# Substitutions in a nanobody against a dioxygenase

Dioxygenase target: MDHIVLNVRDVERALTWYTEKLGLEVVRVEEWRARTVPFPSVRLNSSTIIDFFSTSKLPDDASNAPTNLNHFCVVVDPTILSELIVSGHFTAEEIVQPPCKRFGARGDGTSLYVRDPDGNEVEVRYYPWNPDDAVQKVHI

Starting nanobody, numbered sequentially along its chain: EVQLVESGGGLVQAGGSLRLSCAASGSTSGILLMGWYRQAPGKQRVVVASILTSGRTNYSNSVKGRFTISRDNAKNTVYLQMNSLKPEDTAVYYCWLLHGKYGAYWGQGTQVTVSS

Co-folded model of the target and the binder:
């Protein structure tokens, strides 16, 4: 997968949420602020980014937005998810569902469901980790 | 596998104190965090406190300053010291943990009742 595009009411707010809550790096933010490109992004991994489109077309009640996308999922290291939980980065209003077992592309994993400021639902998951193995790198 | 054994619940007068314990056993080397949720009658289960293996803690606003979470890493045991208890603290208290390999585990729950 190369990218997805999220409709947001406030691009700076979206950038702040994804960088602070999920630890993602920005892409082309300086250029976007300088108006040399039409939108910025955040990077999920070496091959995948999330683009943010500013739109006034989102209704004030985001629960009625005409969207077919239910949610998308990002994979993190188990230690990253545990740190996100204990830091209190996700408010009670942002948490859709506490950590639970879910089927995914690599079988069962442990998933937390959160909602961004524009109503997009993000699944943050980790897959079974063997603590006896060498240190694993984060895969976002 | 990991097993959780909770203890320390009961009936207490408002303004009193209780200490909850939760011991983890089995494959404990992969535990990332432990903590407590509670569920009042007719309400959703909500977070109370969490603690990392490093000792870093987080508290819900409703208990901050009154409750203290701590852990004994050697025993894989987490404690919840509950002071200045209020009738609103009446709930079933659930110990829980995240394991890097096995995922989330929940205790059976222990009742805490705070009478006025």
């Amino acid at each position: 997968m190369d990218h997805i595009v999220l409709n947001v009411r406030d691009v700076e707010r979206a950038l702040t949420w994804y960088t602070e809550k999920l630890g993602l790096e920005v892409v082309r933010v300086e250029e976007w602020r300088a108006r040399t490109v039409p939108f910025p992004s955040v990077r999920l991994n070496s091959s995948t980014i999330i683009d943010f489109f500013s739109t006034s077309k989102l209704p004030d009640d985001a629960s009625n937005a005409p969207t077919n996308l239910n949610h998308f999922c990002v994979v993190v290291d188990p230690t990253i998810l545990s740190e996100l939980i204990v830091s209190g980065h996700f408010t009670a209003e942002e948490i859709v569902q506490p950590p639970c077992k879910r089927f995914g592309a690599r079988g069962d994993g442990t998933s937390l469901y959160v909602r961004d400021p524009d109503g997009n639902e993000v699944e943050v998951r980790y897959y079974p980790w063997n603590p006896d193995d060498a240190v694993q790198k984060v895969h976002i | 596998e990991v097993q959780l054994v909770e203890s320390g619940g009961g009936l207490v007068q408002a303004g009193g104190s209780l200490r909850l314990s939760c011991a983890a056993s089995g494959s404990t080397s992969g535990i990332l965090l432990m903590g407590w949720y509670r569920q009042a009658p007719g309400k959703q289960r909500v977070v109370v406190a969490s603690i990392l293996t490093s000792g870093r803690t987080n508290y819900s606003n409703s208990v901050k300053g009154r409750f203290t979470i701590s852990r004994d890493n050697a025993k894989n045991t987490v404690y919840l010291q509950m002071n200045s208890l209020k009738p609103e603290d009446t709930a079933v208290y659930y110990c829980w943990l995240l394991h890097g390999k096995y995922g989330a585990y929940w205790g059976q729950g222990t009742q805490v009742t705070v009478s006025s």

All structures and binding outcomes here are computed, not measured.

## G30S/L98A

The starting nanobody is our first baseline. Its G30, in CDR1, grazes target P131, while L98, in CDR3, rests against target P99. As far as predicted binding goes, G30S/L98A is strongly detrimental, and we discard it. The model cannot place the mutant reliably. Alanine may remove useful hydrophobic packing, though serine could also restrict CDR1.

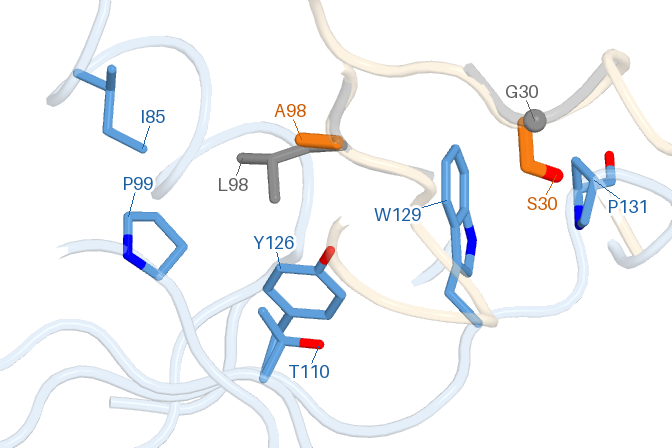
L98A and G30S laid onto the baseline pose, with old side chains gray, new ones orange, and target residues, including P99 and P131, blue. Here and below, any dashes link polar atoms that lie close in one sampled model; the discussion ignores those that don't recur across predictions.

## L33P/G100R/A104V

Binder L33, in CDR1, lies against S82 and I85 of a target helix. In CDR3, G100 forms a backbone-to-backbone hydrogen bond with target W129, and A104 just reaches target P99 and T110. In this model, L33P/G100R/A104V appears to leave the nanobody better at binding, so it becomes the baseline.

V104 now packs against target P99, C100 and T110. R100 meets target P78 in place of the hydrogen bond, and P33 keeps only target S82. Binder L32 and W96 lose their packing with target S82 and P99, respectively. Valine's added nonpolar surface may outweigh these losses, but we cannot apportion the credit.

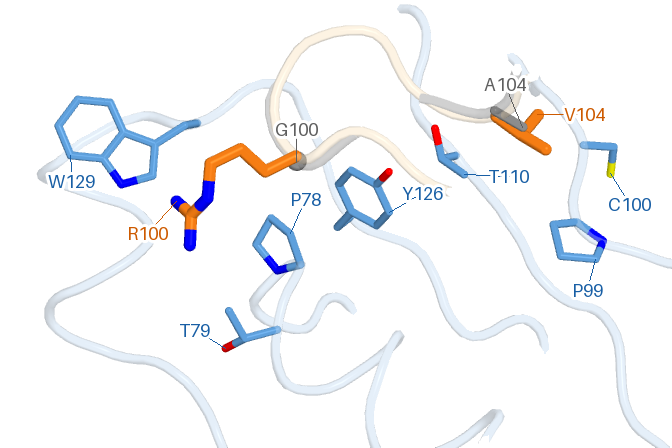
G100R and A104V, with target residues including P78, P99, T110 and W129.

## V104S

Serine replaces the binder valine that sits against target P99, C100 and T110. The computed binding call for V104S is a loss, so valine stays. S104 still touches target P99 and hydrogen-bonds to its backbone, but the other packing disappears, as does binder W106's hydrogen bond to that backbone. The new polar contact seems a poor exchange.

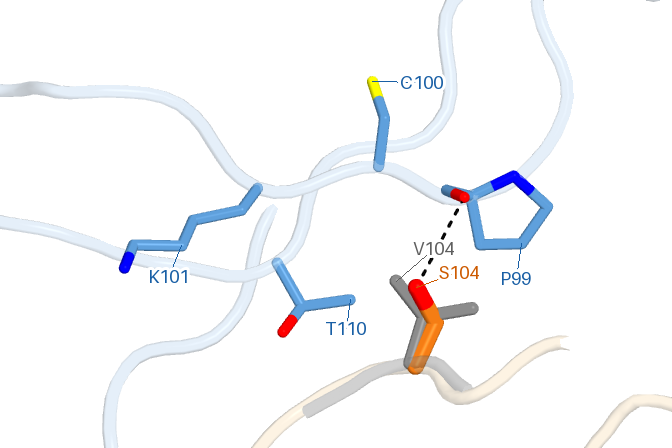
V104S beside target P99, C100, K101 and T110.

## L52Y/R100S/V104F

Binder L52, in CDR2, contacts target S82 and V86, while R100 leans on target P78 and V104 covers the patch around target P99. For modelled binding, L52Y/R100S/V104F is highly detrimental, and the baseline stands. No dependable complex emerges. Either aromatic ring might crowd the interface, and serine may be too short to replace arginine.

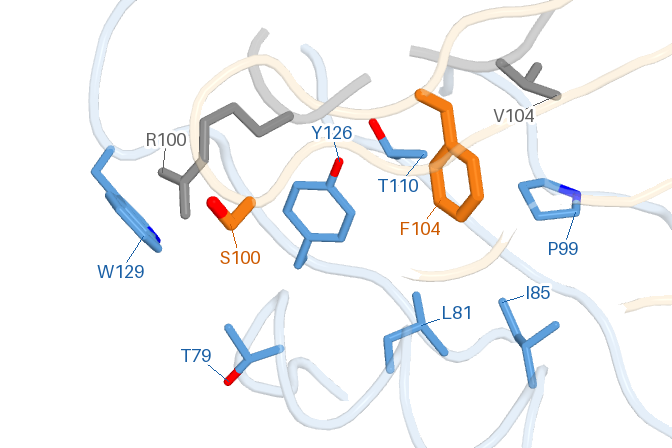
V104F and R100S, with target residues including T79, P99, T110 and W129.

## L32F/S50G/N58D

In CDR1, binder L32 touches target P78. In CDR2, S50 skims target I85 and V86, and N58 rests on V86. The model suggests that L32F/S50G/N58D leaves the nanobody far worse at binding, so none is kept. Without a trustworthy structure the cause is unclear, although a charge beside a nonpolar valine could be costly.

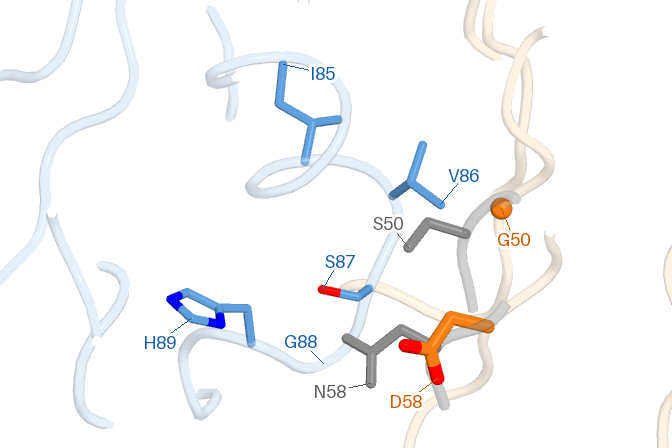
N58D and S50G near target I85 through H89.

## G103D

Binder G103, in CDR3, makes only glancing contact with target T110 and Y126. The predicted binding call for G103D is a large loss, and we retain glycine. The mutant has no convincing placement. Aspartate may not fit here, or the loop may need backbone angles that glycine adopts most easily.

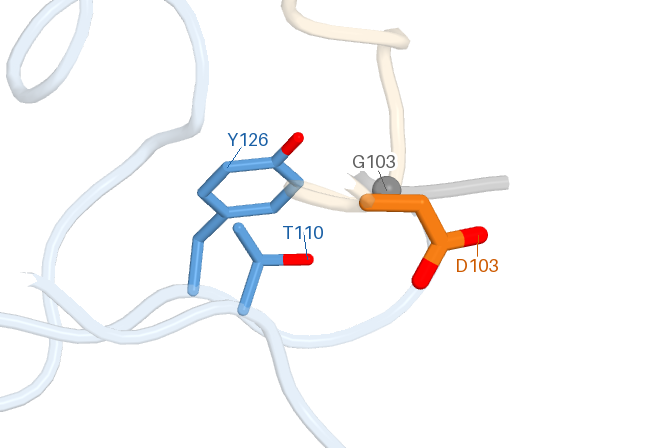
G103D laid onto the baseline pose near target T110 and Y126.

## L52F

Binder L52 lies across target S82 and V86, and phenylalanine keeps the position hydrophobic while enlarging it. As far as expected binding goes, L52F is detrimental, so leucine remains. F52 touches the same residues, and binder L32 regains target S82. These contacts do not explain the decline, but the rigid ring may fit the helix less comfortably.

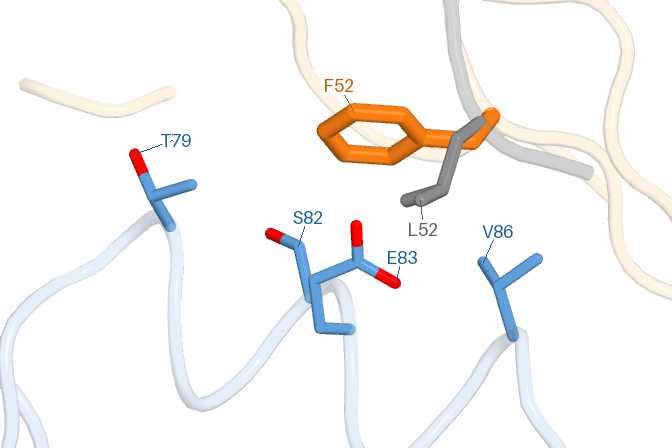
L52F with target T79, S82, E83 and V86.

## P33G/R56D/V104A

Binder P33 contacts target S82, R56 in CDR2 brushes target E83, V86 and S87, and V104 sits on the target's P99 patch. In this model, P33G/R56D/V104A appears to make binding much worse, and we set it aside. No reliable binding geometry is found. Glycine could loosen CDR1, aspartate could repel target E83, and alanine offers less packing surface.

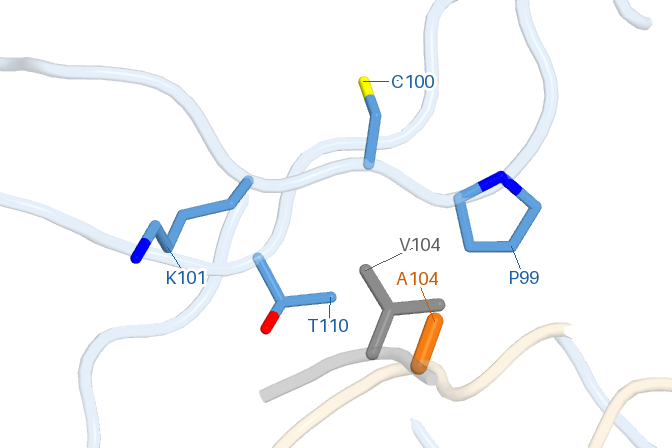
V104A with target P99, C100, K101 and T110.

## W96Y/H99F

In CDR3, binder W96 presses against target I85, and the backbone of H99 hydrogen-bonds to target Y126. The modelled binding call for W96Y/H99F is a heavy loss, leaving the baseline unchanged. The mutant's position on the target is uncertain. Phenylalanine can make the same backbone bond, so altered loop shape or side-chain packing is a plausible cause.

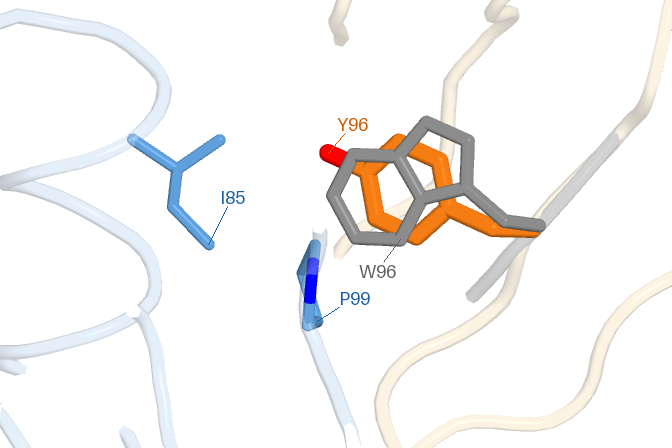
W96Y laid onto the baseline pose beside target I85 and P99.

## T57Y/V104A

Binder T57, in CDR2, hardly reaches target V86, whereas V104 fits against target P99, C100 and T110. For predicted binding, T57Y/V104A is roughly neutral, and we keep the baseline.

Y57 remains peripheral, A104 only grazes the target, and binder W106 loses its hydrogen bond to target P99. Tyrosine might compensate in a way the contacts do not show, or alanine may simply be better tolerated here than polar serine. Valine is evidently not indispensable.

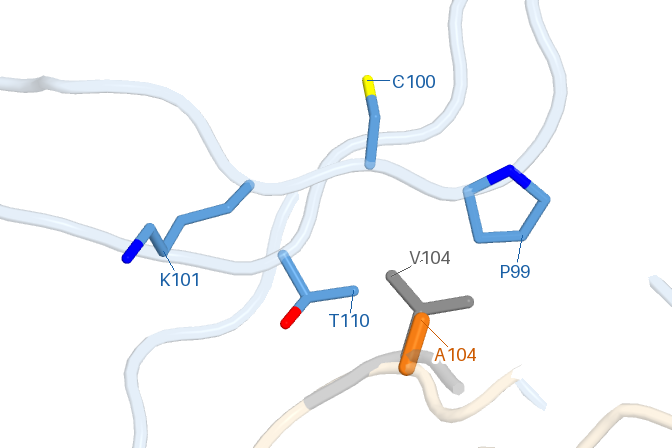
V104A next to target P99, C100, K101 and T110.

## R100D/G103M

Binder R100 lies against target P78, and G103 lightly touches target T110 and Y126. In the prediction, R100D/G103M leaves the nanobody far worse at binding, and it is dropped. The model settles on no clear complex. Charge reversal may contribute, but the result also fits the suggestion from G103D that position 103 tolerates side chains poorly.

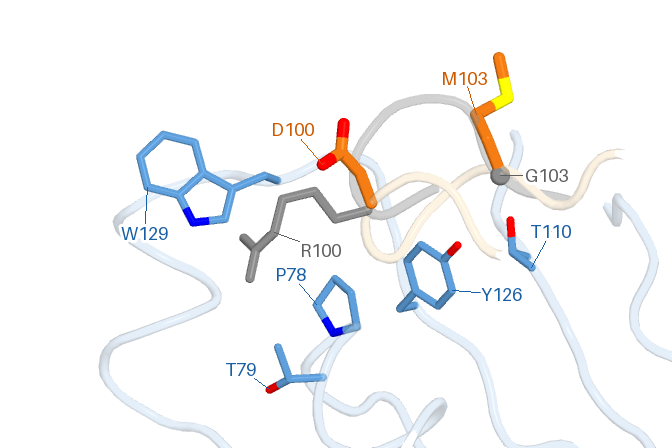
R100D and G103M laid onto the baseline pose, with target P78, T79, T110, Y126 and W129.

## P33A/S50W/L98Y

Binder P33 meets target S82, S50 skims target I85 and V86, and L98 contacts target L81 in this baseline. The computed binding call for P33A/S50W/L98Y is a large loss, so nothing carries forward. The mutant cannot be positioned with confidence. Two larger aromatic side chains may overfill the space along the target helix.

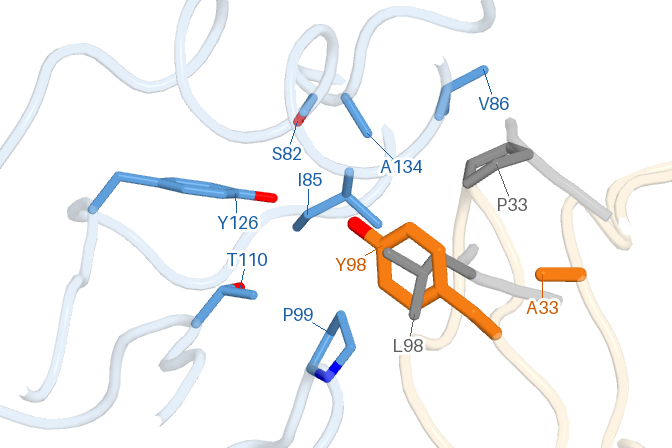
L98Y and P33A, with target residues including S82, I85, P99 and Y126.

## L52V/W96M

Binder L52 touches target S82 and V86, and W96 touches target I85. Both replacements are smaller and still hydrophobic. As far as predicted binding goes, L52V/W96M is beneficial, and this mutant becomes the baseline.

V52 keeps target V86, while M96 has no persistent target contact. Binder L98 picks up target I85, and framework Y37 loses target P98. Less bulk may let the helix settle differently, consistent with the decline for L52F, but neither substitution is tested alone.

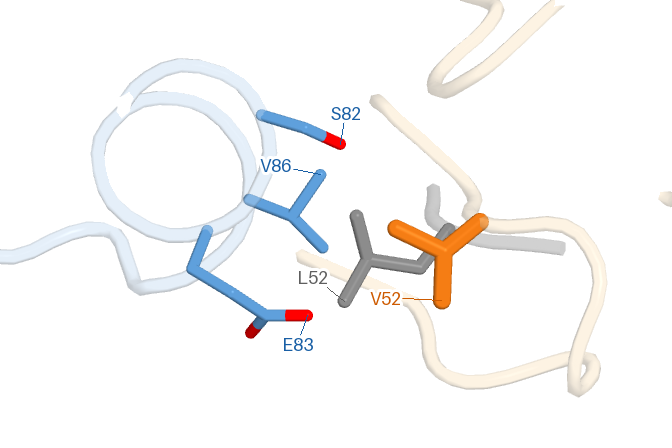
L52V beside target S82, E83 and V86.

## R56G/L98F/R100G

Binder R56 now forms a salt bridge with target E83, L98 contacts target L81 and I85, and R100 contacts target P78. In this model, R56G/L98F/R100G appears to leave the nanobody much worse at binding, and the baseline holds.

Both glycines give up most or all target contact, whereas F98 spreads across target S82, I85, V86, P99, T110 and Y126. Binder P33, Y37 and S50 gain contacts as L32 and N58 lose theirs. Missing arginine interactions, looser loops or a crowded ring could each be responsible, so broad contact alone is a poor guide.

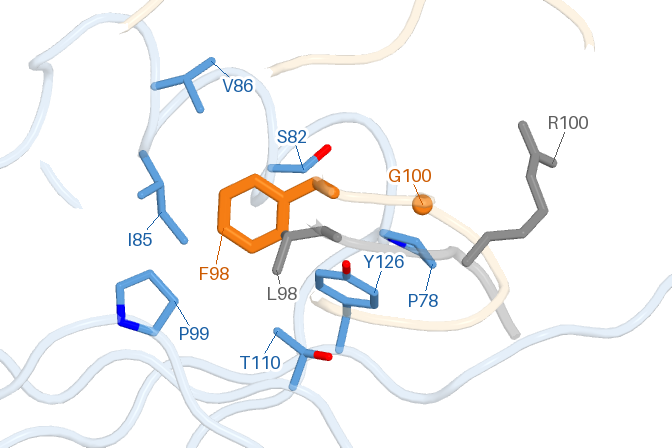
L98F and R100G, with target residues including P78, I85, P99 and Y126.

## L98R

Arginine replaces the binder leucine lying against target L81 and I85. The predicted binding call for L98R is a severe loss, and leucine stays. No credible bound arrangement results. Burying a long, charged side chain among hydrophobic residues probably costs too much in lost hydration and fit.

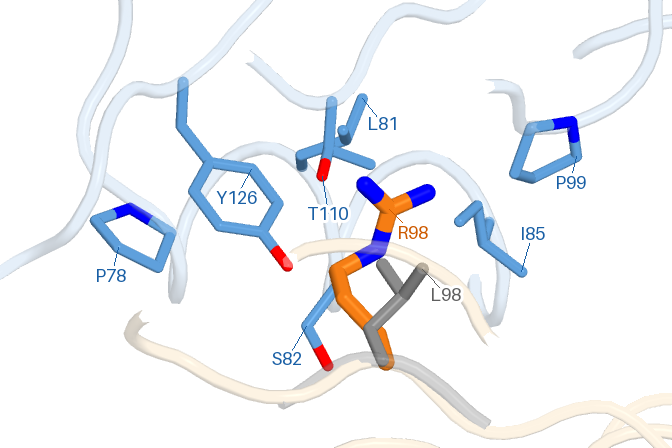
L98R laid onto the baseline pose, with target residues including L81, S82 and I85.

## I51Q

Binder I51, in CDR2, has only marginal contact with target V86. For modelled binding, I51Q is beneficial, and we adopt it.

Q51 is equally marginal, but the interface shifts. Binder P33 gains target V86, S50 hydrogen-bonds to that residue's backbone, and Y37 regains target P98. Binder L32 and N58 release target P78 and V86, respectively, and R56 loses its salt bridge. The effect is probably indirect, perhaps through repositioning of CDR2. Similar shifts accompany R56G/L98F/R100G, so they cannot by themselves explain the gain.

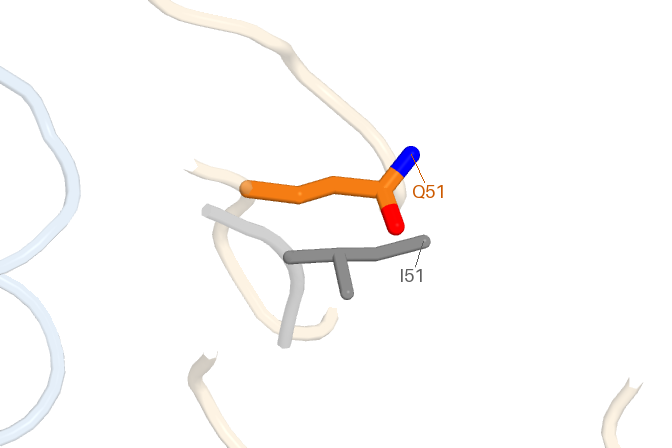
I51Q, with no target residue close enough to be drawn.

## The resulting design

The best design carries L33P/I51Q/L52V/W96M/G100R/A104V. It is predicted to bind far better than the starting nanobody, with moderate confidence in the modelled interface.

Final sequence: EVQLVESGGGLVQAGGSLRLSCAASGSTSGILPMGWYRQAPGKQRVVVASQVTSGRTNYSNSVKGRFTISRDNAKNTVYLQMNSLKPEDTAVYYCMLLHRKYGVYWGQGTQVTVSS

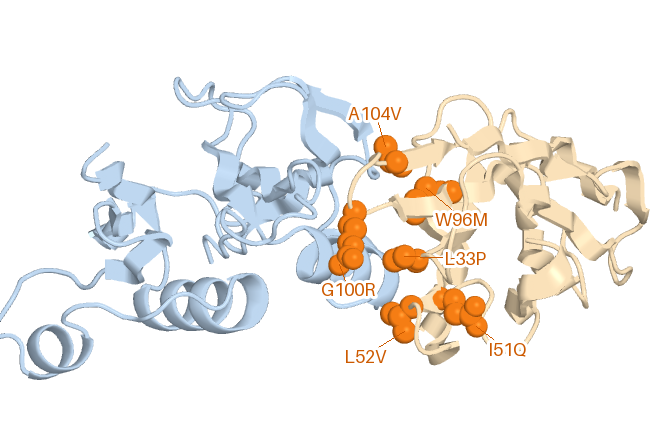
The whole final complex, with the target pale blue, the binder pale orange, and side chains that differ from the start as orange spheres.

## What this target wants from a binder

Along the target helix from P78 to S87, the predictions favor compact, largely nonpolar packing. Binder P33 covers target S82 and V86, V52 covers V86 and S87, and L98 covers S82 and I85. Leucine is the preferred choice at 98, since every mutant replacing it fares far worse, although only arginine is tested alone. Polar CDR2 residues surround this packing: binder S50, T53 and R56 hydrogen-bond to the target's V86 backbone, E83 and S87 backbone, respectively. Binder Q51 is favored despite scarcely touching the target, and M96 is accepted alongside V52.

Around target P98 and P99, the predictions favor a design with aromatic framework residues Y37 and W106 and a small nonpolar side chain at binder 104, with valine giving fuller packing than alanine. CDR3 also anchors through its backbone, with H99 bonding to target Y126 and R100 to target W129. That long arginine additionally packs against target P78 and W129 and hydrogen-bonds to T79.

The predictions argue against an aromatic ring at binder 52, arginine at 98, serine at 104, and replacing glycine at 103. Shortening or reversing the charge of binder R56 or R100 also looks risky, but that evidence comes only from combined substitutions.